Client: The target is bacterial holo-[acyl-carrier-protein] synthase.

Target sequence: MIRGIGIDIIEVARIEANIHKYGQKFLDKVFTEEEQKYCQSFRQSSKNFAGRFAAKEAVVKALGTGLTGGLSWTDLAILNNEQGKPYLALTDTFKKHFKNPLIHISISHCQEYATATAIWEE

Starting nanobody sequence: EVQLVESGGGLVQAGGSLRLSCAASGFDVFLFITGWYRQAPGKQRVVVASISILGRTNYSNSVKGRFTISRDNAKNTVYLQMNSLKPEDTAVYYCAKPDGITLVLTLETVDYWGQGTQVTVSS

In silico complex, binder last:
Amino acid sequence: MIRGIGIDIIEVARIEANIHKYGQKFLDKVFTEEEQKYCQSFRQSSKNFAGRFAAKEAVVKALGTGLTGGLSWTDLAILNNEQGKPYLALTDTFKKHFKNPLIHISISHCQEYATATAIWEE
Amino acid sequence: EVQLVESGGGLVQAGGSLRLSCAASGFDVFLFITGWYRQAPGKQRVVVASISILGRTNYSNSVKGRFTISRDNAKNTVYLQMNSLKPEDTAVYYCAKPDGITLVLTLETVDYWGQGTQVTVSS
């Protein structure tokens, strides 16, 4: 049973601007080291970063809460399997807060935009 | 450790302008959603403007087109440029930030407040 749905769309240029202006501080705030390594393996890494941030925002929307209590953006990670398919990985802290939620994601992007959906089910 | 210090308030005639500043310490302003709230006498504190981690801005309908939120990372400061001021804008203005991840500033998501700065708009 679906408990929540979230969608987000962001401009790739906003991610590019934040990376350019704030550098590693921004990356470390929003993305895990593993996410950074994966995205930076691509020539146009900003689209991959934008897709992951959109996915994280979509997850927060699907859960329908303002997240408090020490949760951070790095408690959600968008990782890839051997075939390159993205999936959501959550820290133990996040899982405990939401009682081990089952969340599915999908990501798409074009030159200017990245979008993602998240479906929270029981 | 986290501090928010507002300044730039004062008395101004209707139609005038003021620029509020929120000097932040203990965190980098560009790494959190931050915003401005105001509280008129006898009323609840309400959001006026916010700026996201990615720089996207949002405004209440009552100030849209007249107020502009911005930030300066070198000074670690958030600004509220208030133009075309009206007597209805008279309030104590507060700078605010959450400690967790959130897409919307509400009274319940804000963890840190400044001391406030008074803005008084006379007719």

Consultant: The structures and binding effects may be plausible, but all are computed rather than measured.

Client: Numbering each chain sequentially, the first step is F30→V in the binder's CDR1. What happens?

Consultant: Predicted affinity rises, and this design becomes the reference. The phenylalanine lies against target Y22 and K25, while valine keeps only Y22. Elsewhere, binder R56 switches its salt bridge from target E11 to E57. A large ring seems unnecessary beside this helical surface, though the contacts do not clearly explain the gain.

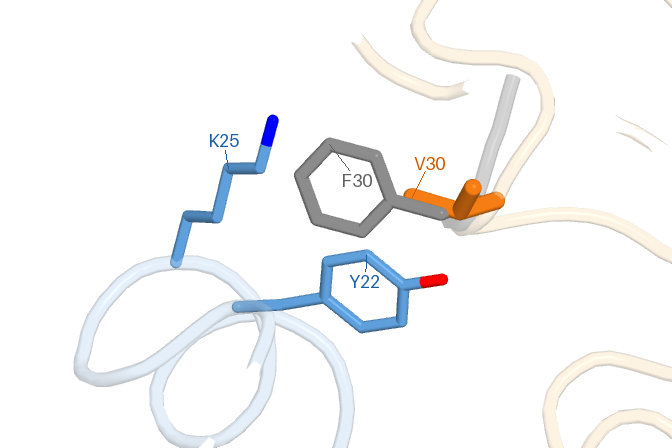
Binder F30→V beside target Y22 and K25, with the old side chain gray, the new one orange and target residues blue. Each close-up shows one of several predicted models, with close polar atoms joined by dashes; the text goes by what most predictions agree on, which may be fewer bonds.

Client: With V30 in place, what does L54→Q in CDR2 do?

Consultant: The modelled interaction gets much weaker. Leucine nestles among target I10, R14, I15, F26 and F53, and its backbone hydrogen-bonds to R14. The glutamine variant has no reliable pose, so its contacts are unknown. A polar amide is probably costly to bury among so many hydrophobic side chains.

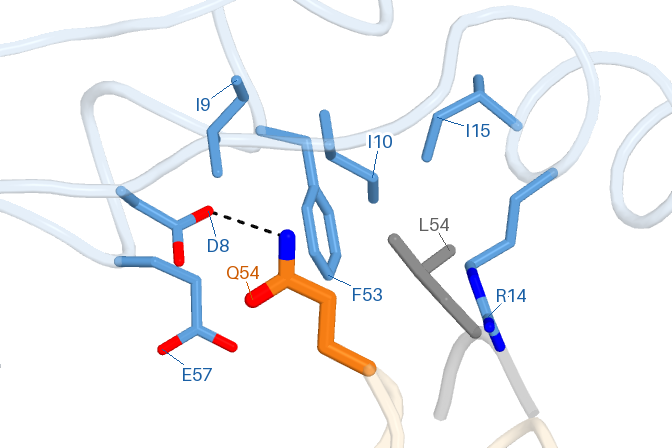
Binder L54→Q with target I10, R14, I15 and F53 among the surrounding residues.

Client: And L54→A at the same position?

Consultant: Predicted affinity falls. Alanine still touches target R14 and F53, and its backbone hydrogen bond goes to N18 instead of R14, but it no longer reaches I10, I15 or F26. This suggests that being nonpolar is not enough: the side chain also has to fill the pocket. L54 stays.

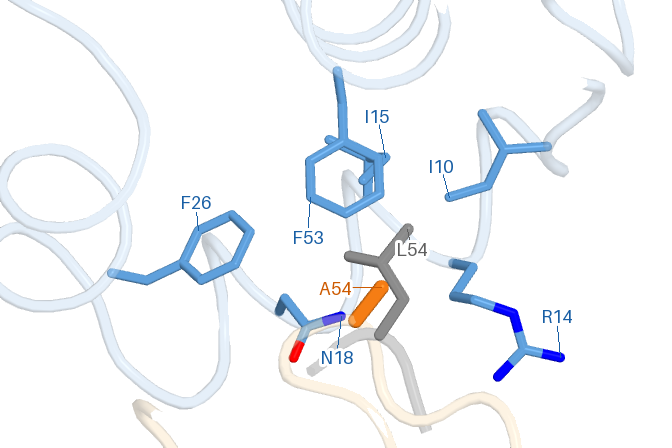
Binder L54→A amid target I10, R14, I15, N18, F26 and F53.

Client: What about its CDR2 neighbor, with I53→F?

Consultant: That variant is a far poorer predicted binder. Isoleucine rests against target F26 and W73 and makes a backbone hydrogen bond to N18. With phenylalanine, the binder cannot be placed with confidence. Both side chains are hydrophobic, so the likely difficulty is fitting a broad, rigid ring against the target's own aromatic residues.

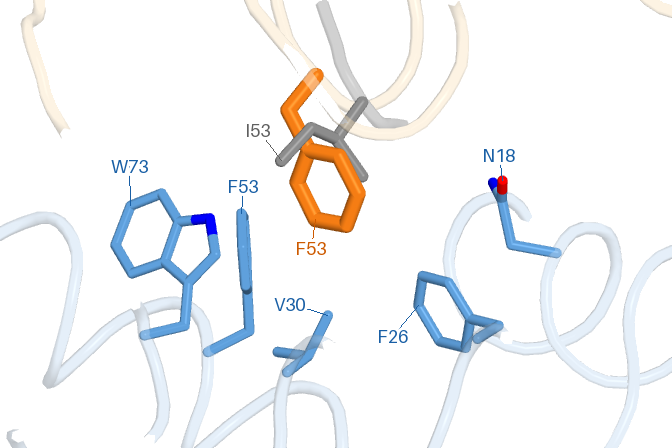
Binder I53→F near target N18, F26, V30, F53 and W73.

Client: How does I101→N in CDR3 fare?

Consultant: Predicted affinity is lower. In the reference, isoleucine contacts target V60, T68, L71, S72 and W73, with a backbone hydrogen bond to T68. Asparagine instead lies against target K29 and hydrogen-bonds to its backbone, and the pose shifts.

Binder L31 picks up target Y22, and binder L103 gains packing and a backbone hydrogen bond with target L71. However, binder D28 loses its salt bridge to target K25, and binder I53 loses target N18 and W73. The new contacts apparently do not make up for those given up.

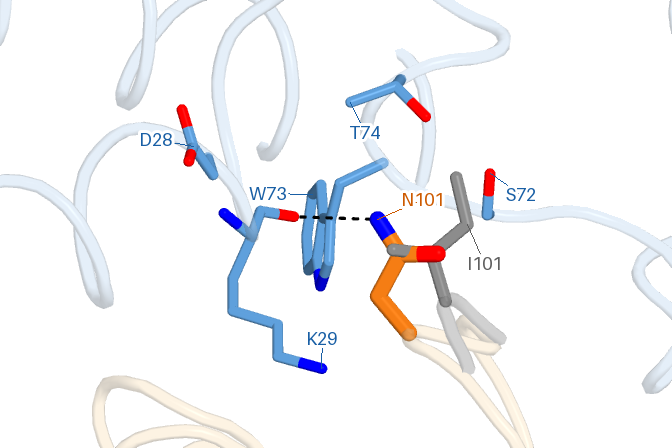
Binder I101→N, with the old binder laid onto the new pose, near target D28, K29, S72, W73 and T74.

Client: What if the replacement is I101→Y?

Consultant: Predicted affinity falls sharply, and no dependable pose emerges. Isoleucine fits between target V60, W73 and the loop carrying T68, L71 and S72. Tyrosine offers plenty of nonpolar surface, but its long ring and hydroxyl may not suit that space.

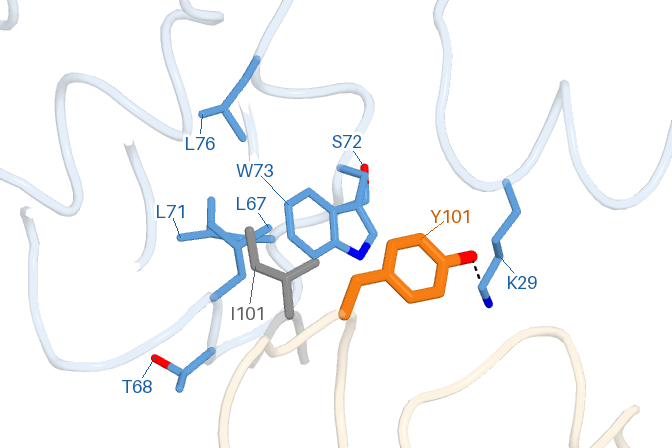
Binder I101→Y with target K29, L67, T68, L71, S72, W73 and L76.

Client: Back in CDR2, what comes of G55→E?

Consultant: The modelled interaction gets weaker. Glycine only grazes target R14, and glutamate does no more, forming no salt bridge despite the opposite charge. Binder I53 gains target F53 but loses its hydrogen bond to N18. Binder R56 stops resting on target R14 and comes near the like-charged K61, while framework N73 gains a hydrogen bond to target Y22. Glycine may permit a loop shape that serves its neighbors better.

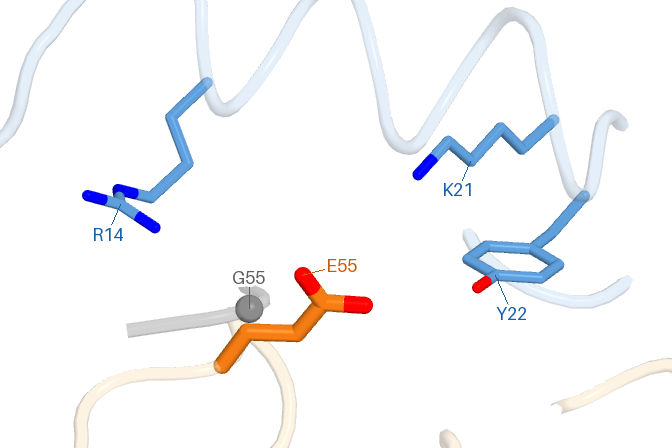
Binder G55→E alongside target R14, K21 and Y22.

Client: What is the effect of L31→E in CDR1?

Consultant: Predicted affinity is much lower. Leucine sits against target F26 and K29, whereas the glutamate variant has no trustworthy placement. A nearby lysine can make an acid look attractive, but lysine also has a long hydrocarbon stem. Leucine probably covers that stem and the aromatic ring, a job poorly suited to a carboxylate.

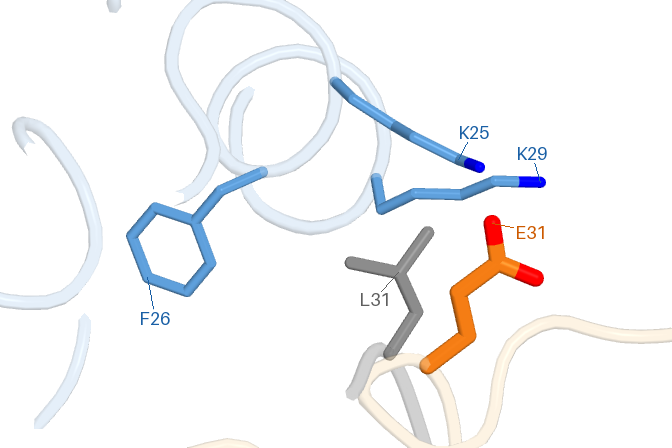
Binder L31→E next to target K25, F26 and K29.

Client: How does the step I53→T in CDR2 turn out?

Consultant: It gives a much poorer predicted binder, whose pose is uncertain. Threonine branches like isoleucine, but it is shorter and carries a hydroxyl. Isoleucine's contact with target F26 and W73 therefore seems to need more than branching. Taken with phenylalanine, this points to a requirement for both nonpolar character and a particular size.

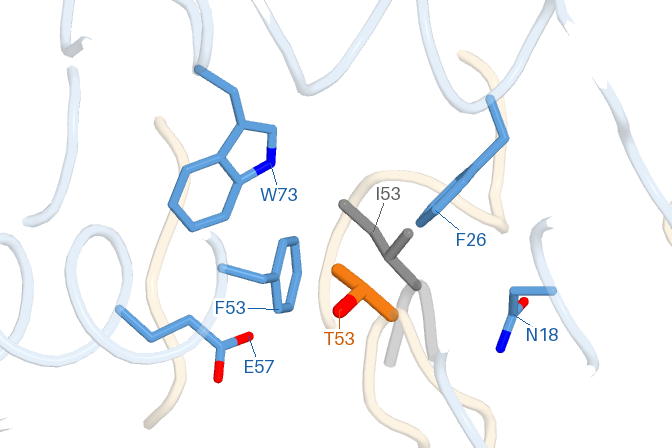
Binder I53→T among target N18, F26, F53, E57 and W73.

Client: And I101→D in CDR3?

Consultant: Predicted affinity falls. Aspartate lies against target K29 and forms a salt bridge with it, but gives up isoleucine's contacts around V60, L71 and W73. Binder L54, R56 and L103 also lose packing against target R14, I10 and K61, respectively. The charge pair appears to be a poor trade for that hydrophobic fit.

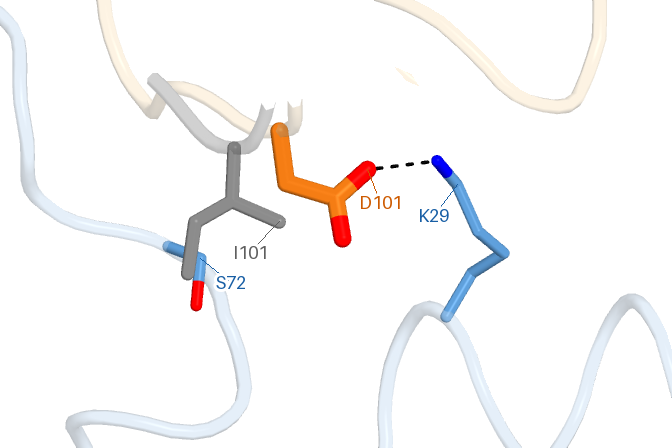
Binder I101→D, with the old binder laid onto the new pose, beside target K29 and S72.

Client: What does L54→Y do in CDR2?

Consultant: The modelled interaction becomes far weaker, so the reference still carries only F30→V. No convincing arrangement replaces leucine's fit among target I10, I15, F26 and F53. Tyrosine may be too bulky for this pocket, or its hydroxyl may lack a partner there.

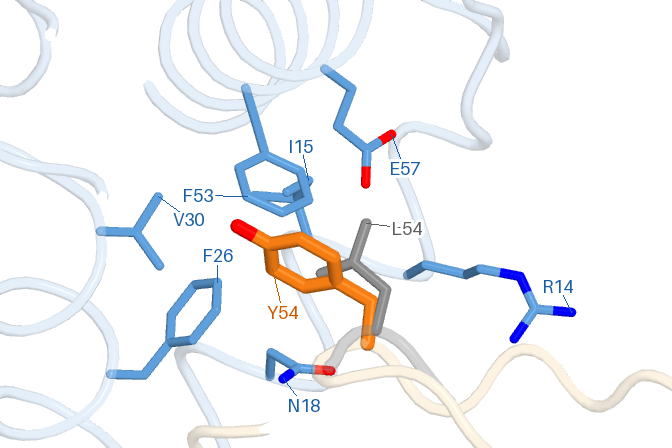
Binder L54→Y, with the variant laid onto the earlier design's pose, near target R14, I15, N18, F26 and F53.

Client: What happens with T109→S in CDR3?

Consultant: Predicted affinity is higher, and S109 joins V30 in the reference. Threonine only brushes target T65 and G66, and serine has no consistent target contact. Binder D99 now settles against target T68, while binder R56 loses both its contact with target I10 and its salt bridge to E57. Removing a methyl group might let CDR3 sit more comfortably, but no direct contact explains the gain.

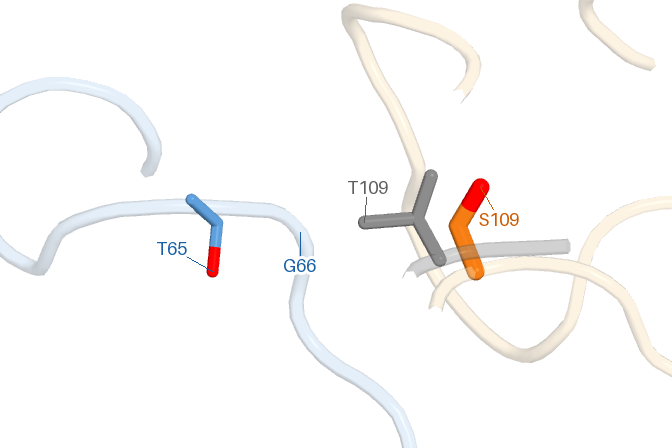
Binder T109→S by target T65 and G66.

Client: On this reference, how does L54→A fare?

Consultant: Predicted affinity falls steeply. Here leucine touches target I10, R14, I15, N18, F26 and F53, and the alanine variant cannot be positioned reliably. An underfilled pocket is again the likely cause. The penalty is larger than before, so the cost of a replacement may depend on the rest of the binder.

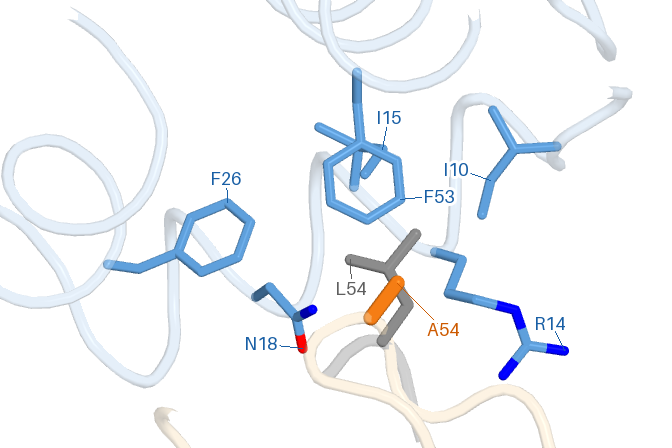
Binder L54→A surrounded by target I10, R14, I15, N18, F26 and F53.

Client: What about I101→L in CDR3?

Consultant: The result is a poorer predicted binder. In this reference, isoleucine contacts target L67, L71, S72 and W73. Leucine keeps them all and adds V60, while the hydrogen bond between backbones moves from target L67 to L71. The contacts alone do not explain the loss, though isoleucine's branching closer to the backbone may suit the loop better. I101 is retained.

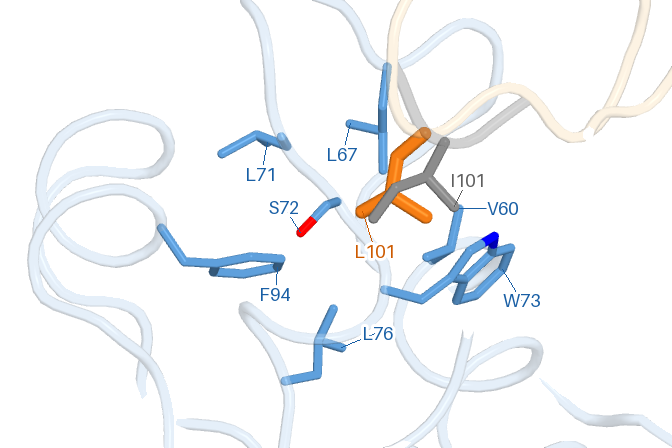
Binder I101→L with target V60, L67, L71, S72 and W73 among its neighbors.

Client: What does F32→Y in CDR1 bring?

Consultant: The modelled interaction gets stronger, and Y32 enters the reference. Phenylalanine leans on target K29; tyrosine preserves that contact and adds a hydrogen bond to the same residue. Binder I101 loses its packing against target L67. The benefit plausibly comes from giving the lysine a polar partner while keeping the ring against it.

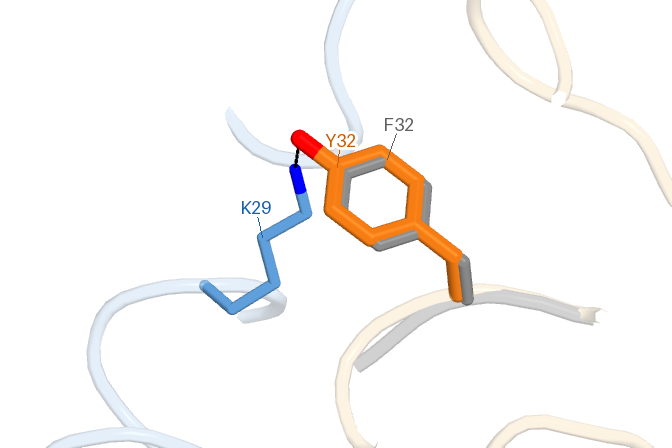
Binder F32→Y beside target K29.

Client: With Y32 included, what is the result of I53→T?

Consultant: Predicted affinity is far lower, and the reference stays as it is. Isoleucine still meets target F26 and W73, with its backbone bonded to N18, while threonine again yields no credible pose. Seeing this in both backgrounds supports the idea that a small polar side chain is a poor match for these rings.

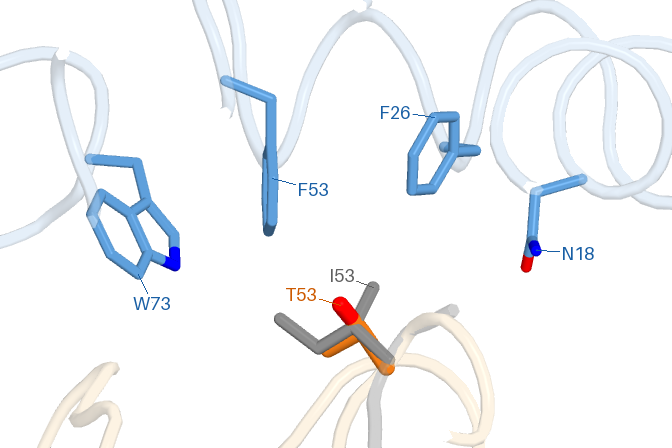
Binder I53→T near target N18, F26, F53 and W73.

Client: Which design comes out best overall?

Consultant: The one carrying F30→V/F32→Y/T109→S. Its predicted affinity is much higher than that of the starting nanobody, and its interface is modelled with confidence.

Final sequence: EVQLVESGGGLVQAGGSLRLSCAASGFDVVLYITGWYRQAPGKQRVVVASISILGRTNYSNSVKGRFTISRDNAKNTVYLQMNSLKPEDTAVYYCAKPDGITLVLTLESVDYWGQGTQVTVSS

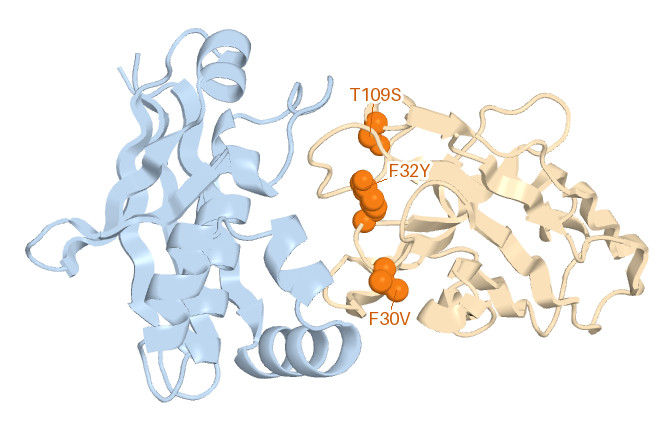
The whole final complex, with the target pale blue, the binder pale orange and the side chains that differ from the start as orange spheres.

Client: So what does this target want from a binder?

Consultant: The predictions favor a core of branched hydrophobic side chains. In CDR2, I53 meets target F26 and W73, and L54 fills the pocket lined by target I10, I15, F26 and F53. In CDR3, I101 sits against target V60, L71, S72 and W73. All three also form backbone hydrogen bonds. Binder L103 adds contact with target E57, V60, K61 and W73, although no replacement tests it.

Around that core, they favor a compact valine at binder position 30 against target Y22, leucine at 31 against target F26 and K29, and tyrosine at 32 to cover and hydrogen-bond to K29. Glycine at binder position 55 and serine at 109 are preferred, probably for indirect reasons. Binder D28 pairs with target K25, and binder D99 meets target T68 and G69, both untested.

They argue against shrinking binder positions 53 and 54, putting aromatic or polar side chains at 53, 54 or 101, and adding acids at 31, 55 or 101 merely because a positive target residue is close. At 101, even leucine lowers predicted affinity, so shape appears to matter alongside hydrophobicity.